# Mutating a minibinder against peptidyl-prolyl cis-trans isomerase

The target is peptidyl-prolyl cis-trans isomerase: MRTGQFFVFLFSLLAVFTSVDAKKKKVDKTVTSRVYFDIEIDGKPEGRIEFDLYGKQVPKTAENFRALCTGEKGVGQSGKPLWYKGSSFHRVIPGFMCQGGDFTMGNGMGGESIYGEKFPDENFGLKHSKPYLLSMANSGPDSNGSQFFITVDKTPWLNGRHVVFGRVSKGIDVVKKIEAVGSQSGTTSKKVVIADSGELPLEKEEGATTEKEQEL

Starting binder: SEEEIAEMVEGMSPEEVAELANELMRLLGFNPDGSHKLDADDFDDDEIEDMRKFLIKQLIRMLRAAQ

Co-folded model of the target and the binder:
């Protein structure tokens, strides 16, 4: 009878609407901390990269990166400082990404988070939708440590596989210098070192009032 | 030739684009265990087009490096 088909159709339509609403939930790009790297290439200072971290969307992932920039957690389980300072960009592929953050082994086999060796994928709400984003490197599901990459192109095929947690806010020219010493194999022709890292003051956010006025 | 690469990739279906991207990612060492295979159904039309552009650029870079 058509009454039963009508209810099944109506229920299916409600399920589609619920799914669409959940899928379209807005991400929160509120910047909660700012950090920096000072880059040297073959011992030559090349400049500073500054990052905005999205600690509302991915608070655990953002906090891990922030604390590894300052070194405030001291010595990790590996016996090495939980600190990006002194570590390298060990895998750089031009037109794709610049990868670093292995401060325990320096070759992509190591790294450690502030929570222990690894921590779960927090969420995949932020997409690899533009160049110069920060995303977590991993060795499969729920294997985030300290390794990260900076994108240099859109990389949508990484969505749902790598947690995006920040962006480059200043120093794209320095990222391009890093990209330039990479290769298709990822091997760098010059040593790229994070000579220093740390936290920057969060800029006073007048955006709520200003954004409201711009929309008007 | 570089033009032949571009024409070939531009003529690919979304499923063919995803398959080529899977092969390139393996070559680049980004998904070494194959646990995150790309499926064309997971991407909208704009994302597939971004994959095409990326694939063309990377294949051309690989061609130039082989000289």
């Amino acid at each position: 009878m058509r009454t039963g088909q009508f209810f099944v159709f109506l229920f299916s339509l409600l399920a589609v609407f619920t799914s669409v609403d959940a899928k379209k939930k807005k991400v929160d790009k509120t910047v909660t901390s700012r950090v920096y790297f000072d880059i040297e290439i073959d011992g030559k200072p090349e400049g500073r990269i500054e990052f905005d971290l999205y600690g509302k969307q991915v608070p655990k992932t953002a906090e891990n990166f922030r604390a590894l920039c300052t070194g405030e957690k001291g010595v990790g389980q590996s016996g090495k400082p939980l600190w990006y300072k002194g570590s390298s960009f060990h895998r750089v592929i031009p037109g794709f990404m610049c990868q670093g953050g292995d401060f325990t082994m320096g070759n992509g086999m190591g790294g450690e988070s502030i929570y222990g060796e690894k921590f779960p994928d927090e969420n995949f709400g932020l997409k690899h939708s533009k160049p110069y984003l920060l995303s977590m490197a991993n060795s499969g599901p729920d294997s985030n440590g300290s390794q990260f990459f900076i994108t240099v192109d859109k990389t949508p095929w990484l969505n749902g596989r790598h947690v995006v947690f920040g962006r480059v806010s200043k120093g794209i020219d320095v990222v391009k210098k890093i990209e330039a010493v990479g290769s298709q194999s990822g091997t760098t022709s010059k040593k790229v070192v994070i000579a220093d890292s740390g936290e920057l003051p969060l800029e006073k956010e007048e955006g709520a009032t200003t954004e409201k006025e711009q929309e008007l | 030739s570089e033009e032949e690469i571009a024409e070939m990739v531009e003529g690919m279906s979304p499923e063919e684009v995803a398959e080529l991207a899977n092969e390139l990612m393996r070559l680049l060492g980004f998904n070494p265990d194959g646990s995150h295979k790309l499926d064309a159904d997971d991407f909208d039309d704009d994302e597939i087009e971004d994959m095409r552009k990326f694939l063309i650029k990377q294949l051309i870079r690989m061609l130039r490096a082989a000289q």

All structures and binding outcomes here come from computation, and none has been measured.

## Leu28→Tyr

Leu28, in the binder's second helix, rests against the target's Ile93 and Phe96. With tyrosine in its place, predicted engagement of the target intensifies greatly, and this variant becomes the template, the design on which further mutations are made.

Tyr28 keeps both contacts and adds a hydrogen bond to target Gln184, plus a backbone hydrogen bond to target Arg91. Tyrosine probably suits the site because its ring covers nonpolar surface while its hydroxyl can reach a polar partner.

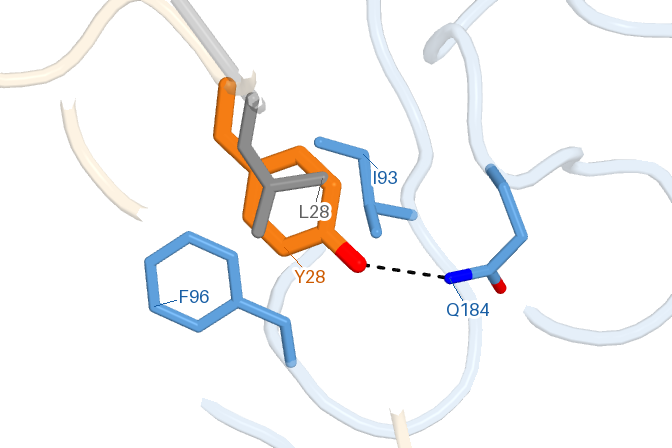
Leu28→Tyr, with the old side chain in gray, the new one in orange, and target Ile93, Phe96 and Gln184 in blue. These views use one predicted model apiece and draw its polar contacts as dashes; the text counts only contacts that most of the models share.

## Tyr28→Leu and His36→Gln

This variant restores leucine at position 28 and replaces the binder's loop residue His36, which touches target Pro141 and Arg161. Modelled binding is impaired, so the template stays.

Leu28 keeps the backbone bond but cannot hydrogen-bond to target Gln184, and Gln36 only grazes the target loop. Either loss could explain the decline.

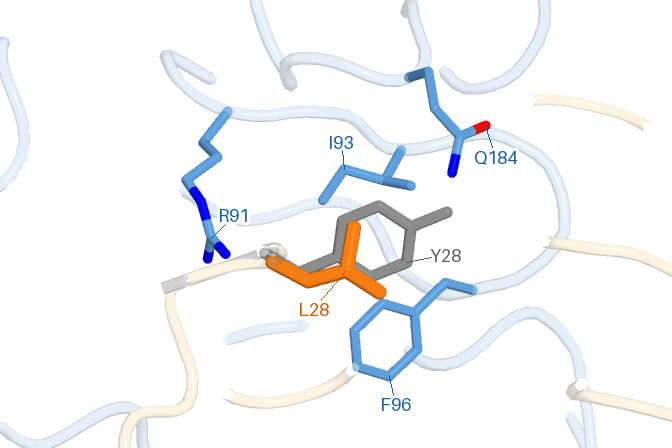
Tyr28→Leu beside target Arg91, Ile93, Phe96 and Gln184.

## Leu38→Tyr and Lys57→Asn

Leu38, in the binder's loop, lies against target Trp157 and Arg161, while Lys57, in its third helix, forms a salt bridge with target Asp153. Predicted affinity after both mutations stands below that of the template, and neither is kept.

Tyr38 retains its neighbors and adds a hydrogen bond to the backbone of target Asn159. The short, neutral Asn57 loses the salt bridge, which may outweigh that gain.

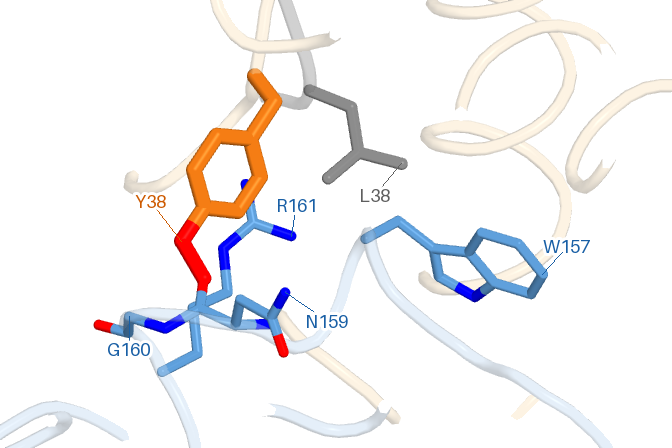
Leu38→Tyr with target Trp157, Asn159, Gly160 and Arg161.

## Gly29→Trp and Phe43→Tyr

Both are binder loop positions: Gly29 brushes target Arg91, and Phe43 leans on target Trp157. With these mutations, the binder is predicted to grip the target far worse, and the pair is dropped.

No reliable bound arrangement emerges, so there are no new contacts to interpret. Tryptophan may not fit where glycine lets the chain turn, or the added hydroxyl at position 43 may disturb packing.

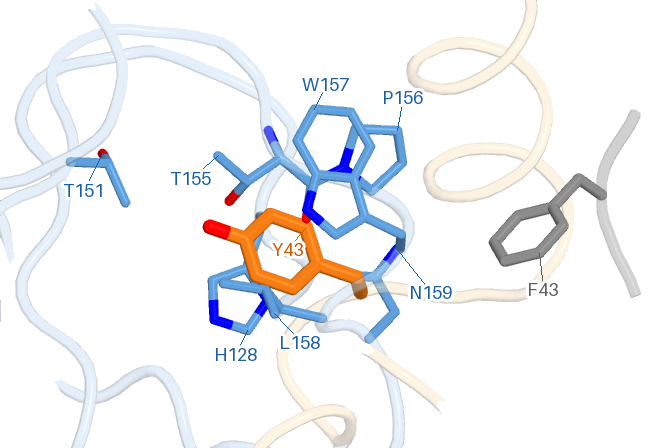
Phe43→Tyr, with the variant laid onto the template's pose, near target Pro156, Trp157 and Leu158.

## Leu27→Phe and Pro32→Arg

Neither Leu27, in the binder's second helix, nor Pro32, in the following loop, has a steady target contact. Computed engagement intensifies, and the template takes on both mutations.

Phe27 only skims target Gln184, and Arg32 sits near the like charge of target Arg91, so the direct contacts do not explain the gain. A subtle repositioning may contribute: binder Lys57 and Gln58 now meet target Gly95, although binder Asp50 loses its salt bridge to target Lys154.

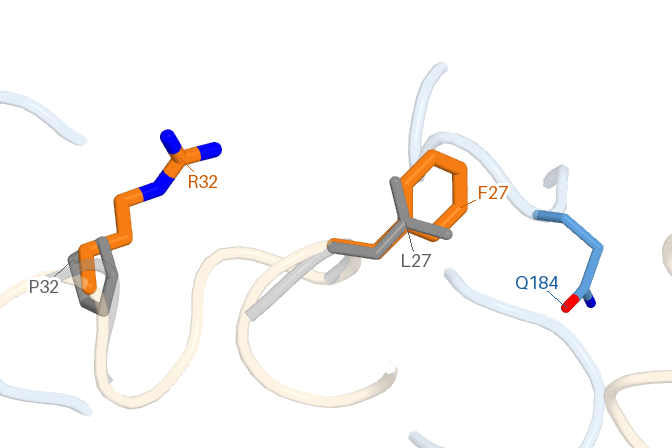
Pro32→Arg and Leu27→Phe, shown with target Gln184.

## His36→Phe and Gln58→Met

Binder His36 touches target Arg161 and bonds to it through the backbone. Gln58, in the binder's third helix, meets target Gly95 and hydrogen-bonds to target Gln184 and the Pro94 backbone. Predicted binding is severely impaired, leaving the template unchanged.

Phe36 lies against target Leu158 and Arg161 without the backbone bond, and Met58 keeps only the Gly95 contact. Nonpolar packing seems a poor substitute for these hydrogen bonds, though the cost cannot be assigned to one mutation.

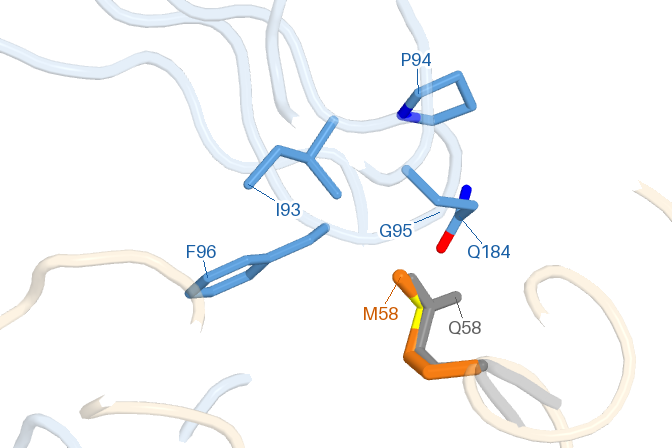
Gln58→Met near target Pro94, Gly95 and Gln184.

## His36→Gln

Binder His36, next to target Arg161, now changes alone. Expected affinity stands about level with that of the template, which keeps histidine.

Gln36 preserves the backbone bond to target Arg161 and rests against it and Pro141. The histidine ring thus appears dispensable, which suggests that Tyr28→Leu caused the decline when the two mutations were paired.

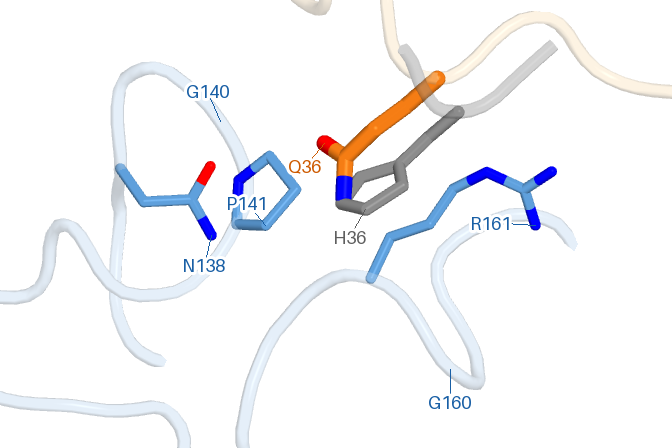
His36→Gln beside target Gly140, Pro141, Gly160 and Arg161.

## Phe27→Glu

Binder Phe27 makes only glancing contact with target Gln184. With glutamate here, the binder grips the target worse in the model, so phenylalanine stays.

Glu27 finds no steady partner, and binder Lys57 and Gln58 lose their contacts with target Gly95. Those contacts first appeared in the variant that introduced Phe27, so this residue may help seat the third helix indirectly.

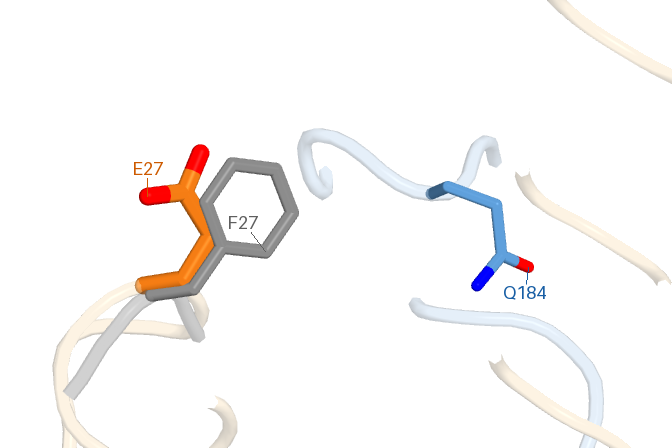
Phe27→Glu, shown with target Gln184.

## Phe30→Asp and Glu47→Met

Phe30 reaches from the binder's loop into a pocket formed by target Phe96, Met97, Phe149, Leu158 and His162. Glu47, in the binder's third helix, touches target Pro156. Predicted engagement wanes, and the variant is set aside.

Met47 still touches Pro156, whereas Asp30 trades all the pocket contacts for a salt bridge with target Arg91. The charge pair probably cannot repay the loss of a buried aromatic ring.

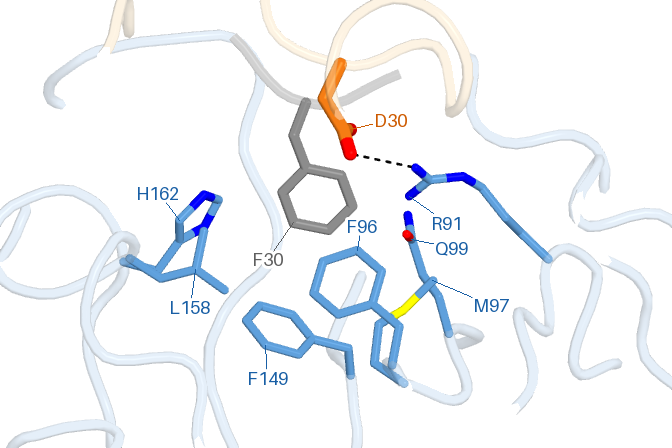
Phe30→Asp among target Arg91, Phe96, Met97, Phe149, Leu158 and His162.

## Phe54→His and Lys57→Arg

In the binder's third helix, Phe54 sits against target Phe96 and Trp157, while Lys57 bonds to target Asp153 and the Gly95 backbone. Computed binding is greatly impaired, and the template holds.

His54 keeps both aromatic neighbors and adds a hydrogen bond to Asp153. Arg57 retains the salt bridge but leaves Gly95, and binder Tyr28 loses its bond to target Gln184. A polar ring in hydrophobic surroundings and a bulkier charged group could each be costly.

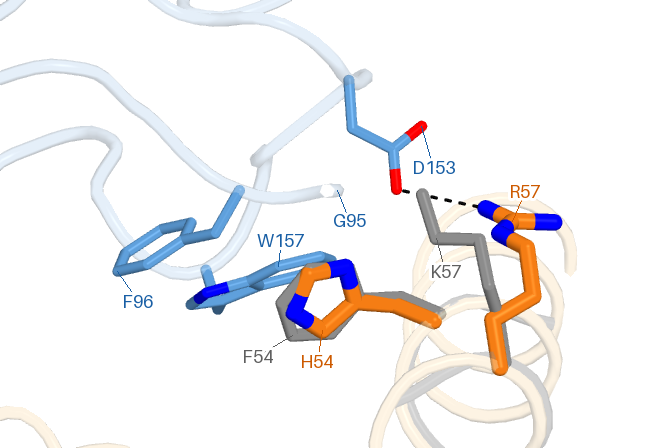
Phe54→His and Lys57→Arg with target Gly95, Phe96, Asp153 and Trp157.

## Ala21→Ile and Asn31→Ile

Ala21, in the binder's second helix, has no lasting target contact, and its loop residue Asn31 just reaches target Arg161. Predicted affinity rises above that of the template, and both isoleucines are carried forward.

Ile21 now meets target Trp157, while Ile31 remains peripheral. Binder Asp50 also regains its salt bridge to target Lys154. Fuller burial of the tryptophan is a plausible reason, although neither mutation is tested alone.

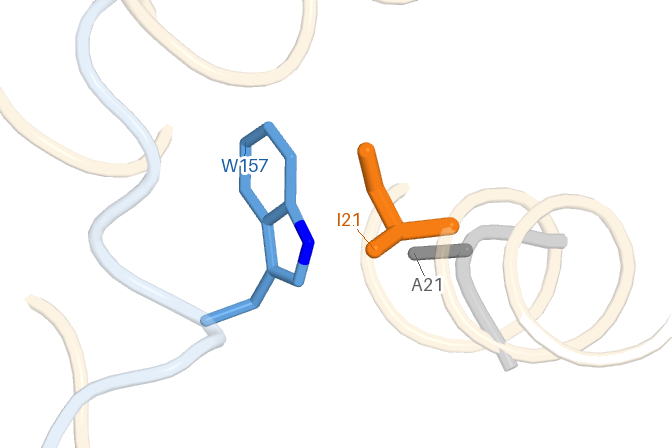
Ala21→Ile beside target Trp157.

## Asp50→Ile

Asp50, in the binder's third helix, lies against target Lys154 and pairs with its charge. With isoleucine, the binder is expected to grip the target about the same, and the template keeps aspartate.

Ile50 makes nonpolar contact with target Lys154 and Pro156. This may offset the loss of the salt bridge and of some neighboring contacts.

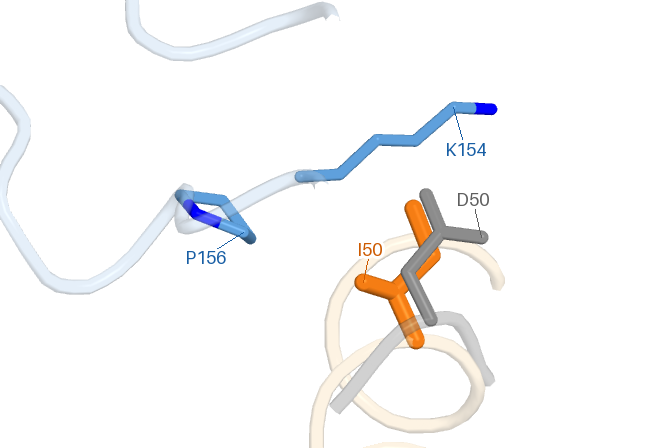
Asp50→Ile next to target Lys154 and Pro156.

## Met25→Leu and Gln58→Trp

Met25, in the binder's second helix, spans target Phe96 and Trp157, and binder Gln58 hydrogen-bonds to target Pro94 and Gln184. Modelled engagement wanes sharply, so both mutations are discarded.

Leu25 scarcely reaches Trp157, and Trp58 merely grazes Gln184. Both replacements of Gln58 so far remove its hydrogen bonds and accompany large declines. That suggests the bonds matter, but each replacement comes with a second mutation.

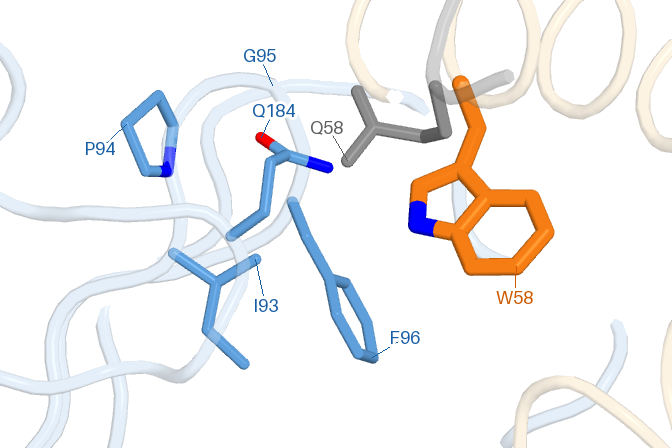
Gln58→Trp near target Pro94, Gly95 and Gln184.

## Tyr28→Leu

Binder Tyr28, now mutated alone, touches target Ile93, Phe96 and Gln184 and hydrogen-bonds to the last. Predicted binding is impaired, and tyrosine stays.

Leu28 retains only the Ile93 contact. This supports the inference that the position benefits from both the reach of a ring and a polar tip.

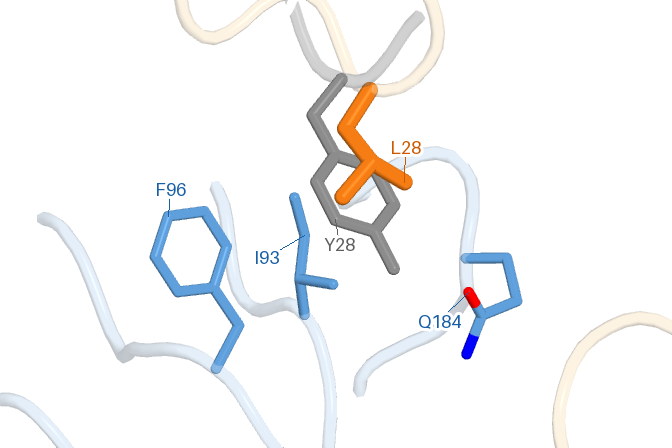
Tyr28→Leu with target Ile93, Phe96 and Gln184.

## Phe30→Trp and Phe54→Leu

Binder Phe30 occupies the target's hydrophobic pocket, and binder Phe54 contacts target Phe96, Asp153 and Trp157. Computed affinity stands far below that of the template, which is retained.

The variant cannot be placed on the target with confidence, so any explanation is tentative. Tryptophan may be too large for the pocket, and leucine too small to span the target's aromatic rings.

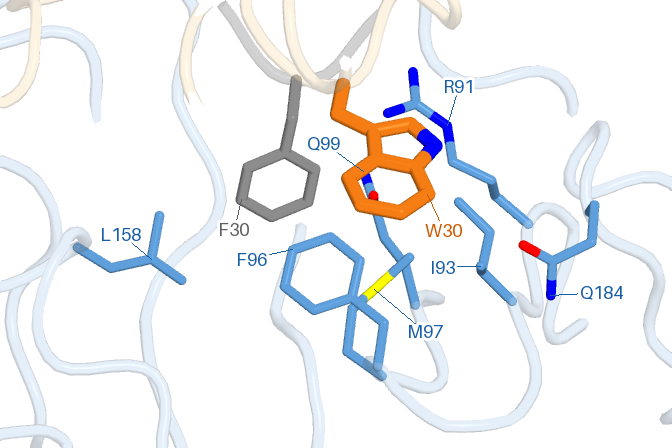
Phe30→Trp, with the variant overlaid on the template's pose, among target Arg91, Phe96, Met97 and Leu158.

## Ile21→Met, His36→Glu and Asp50→Ile

Binder Ile21 touches target Trp157, His36 now only brushes target Arg161, and Asp50 pairs with target Lys154. With all three mutations, the binder is predicted to grip the target better, and it becomes the template.

Met21 stays on Trp157, Ile50 covers target Lys154 and Pro156, and binder Glu36 and Lys37 gain backbone hydrogen bonds to Arg161. Since Asp50→Ile alone changes little, the gain may come from a better-seated loop with a negative charge near the arginine, from methionine's flexibility, or from the combination.

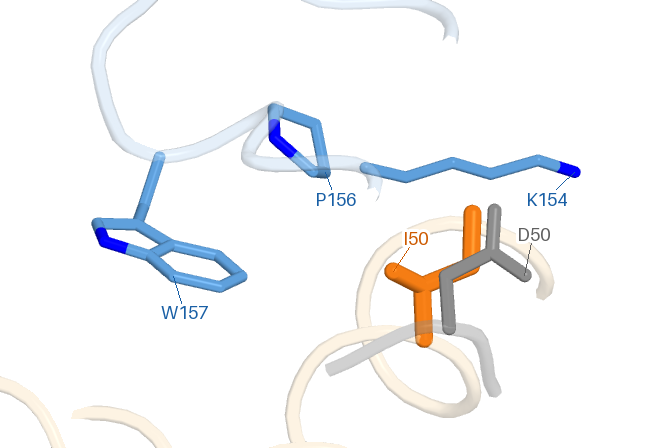
Asp50→Ile with target Lys154, Pro156 and Trp157.

## Ala18→Val, Met21→Ile and Asp39→Asn

In the binder, Ala18 of the second helix and Asp39 of the loop lack steady target contacts, while Met21 rests on target Trp157. Predicted engagement persists essentially unchanged, and the template stays.

Val18 and Asn39 find no regular partners, and Ile21 keeps the tryptophan contact. Position 21 seems to accept either hydrophobic residue, making methionine a less likely source of the previous gain.

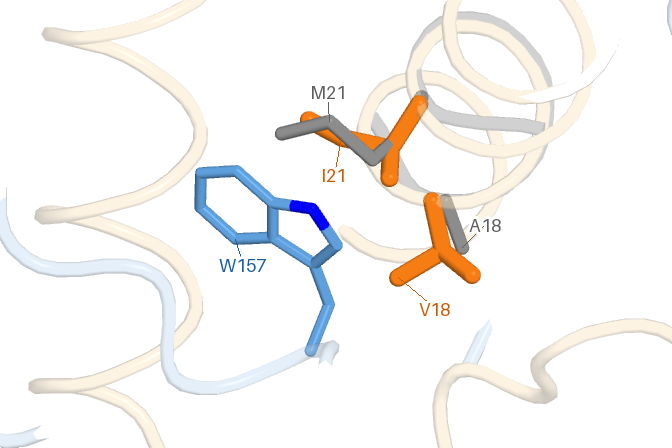
Met21→Ile and Ala18→Val, with the template laid onto the variant's pose and target Trp157 drawn.

## The resulting design

The best design overall carries Ala21→Met, Leu27→Phe, Leu28→Tyr, Asn31→Ile, Pro32→Arg, His36→Glu and Asp50→Ile. It is predicted to bind far better than the starting binder, with a confidently modelled interface in which binder Arg32 now hydrogen-bonds to the backbone of target Ser139.

Final binder: SEEEIAEMVEGMSPEEVAELMNELMRFYGFIRDGSEKLDADDFDDDEIEIMRKFLIKQLIRMLRAAQ

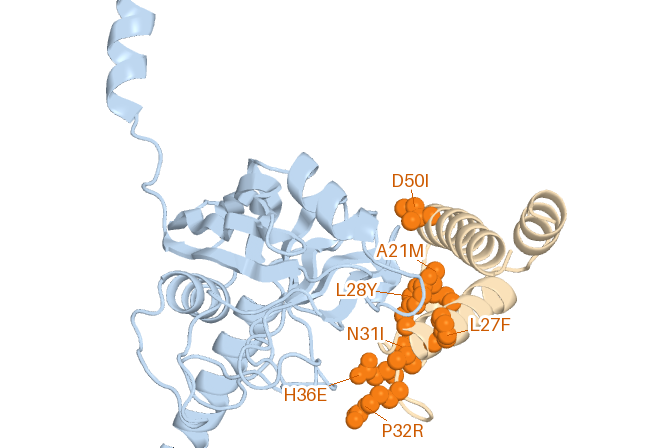
The whole final complex, with the target in pale blue, the binder in pale orange, and side chains that differ from the start as orange spheres.

## What this target wants from a binder

The predictions favor a closely fitted hydrophobic center. On the binder, that means phenylalanine at position 30 for the pocket, Met25 and Phe54 across target Phe96 and Trp157, and methionine or isoleucine at 21 joining Leu38, Phe43 and Met51 around that tryptophan.

Around this center, they favor specific polar contacts. Binder Tyr28, bonded to target Gln184, has the clearest support. Paired mutations also point to keeping binder Gln58 for target Pro94 and Gln184, and binder Lys57 for target Gly95 and Asp153. Binder position 36 can hold target Arg161 through the backbone with histidine, glutamine or glutamate, position 50 accepts aspartate or isoleucine, and position 27 prefers phenylalanine to glutamate despite little direct contact.

The predictions disfavor variants that put polar or differently sized residues at binder positions 30 and 54, add bulk at Gly29, or remove the hydrogen bonds of Gln58, although each of these warnings rests on mutations made in pairs.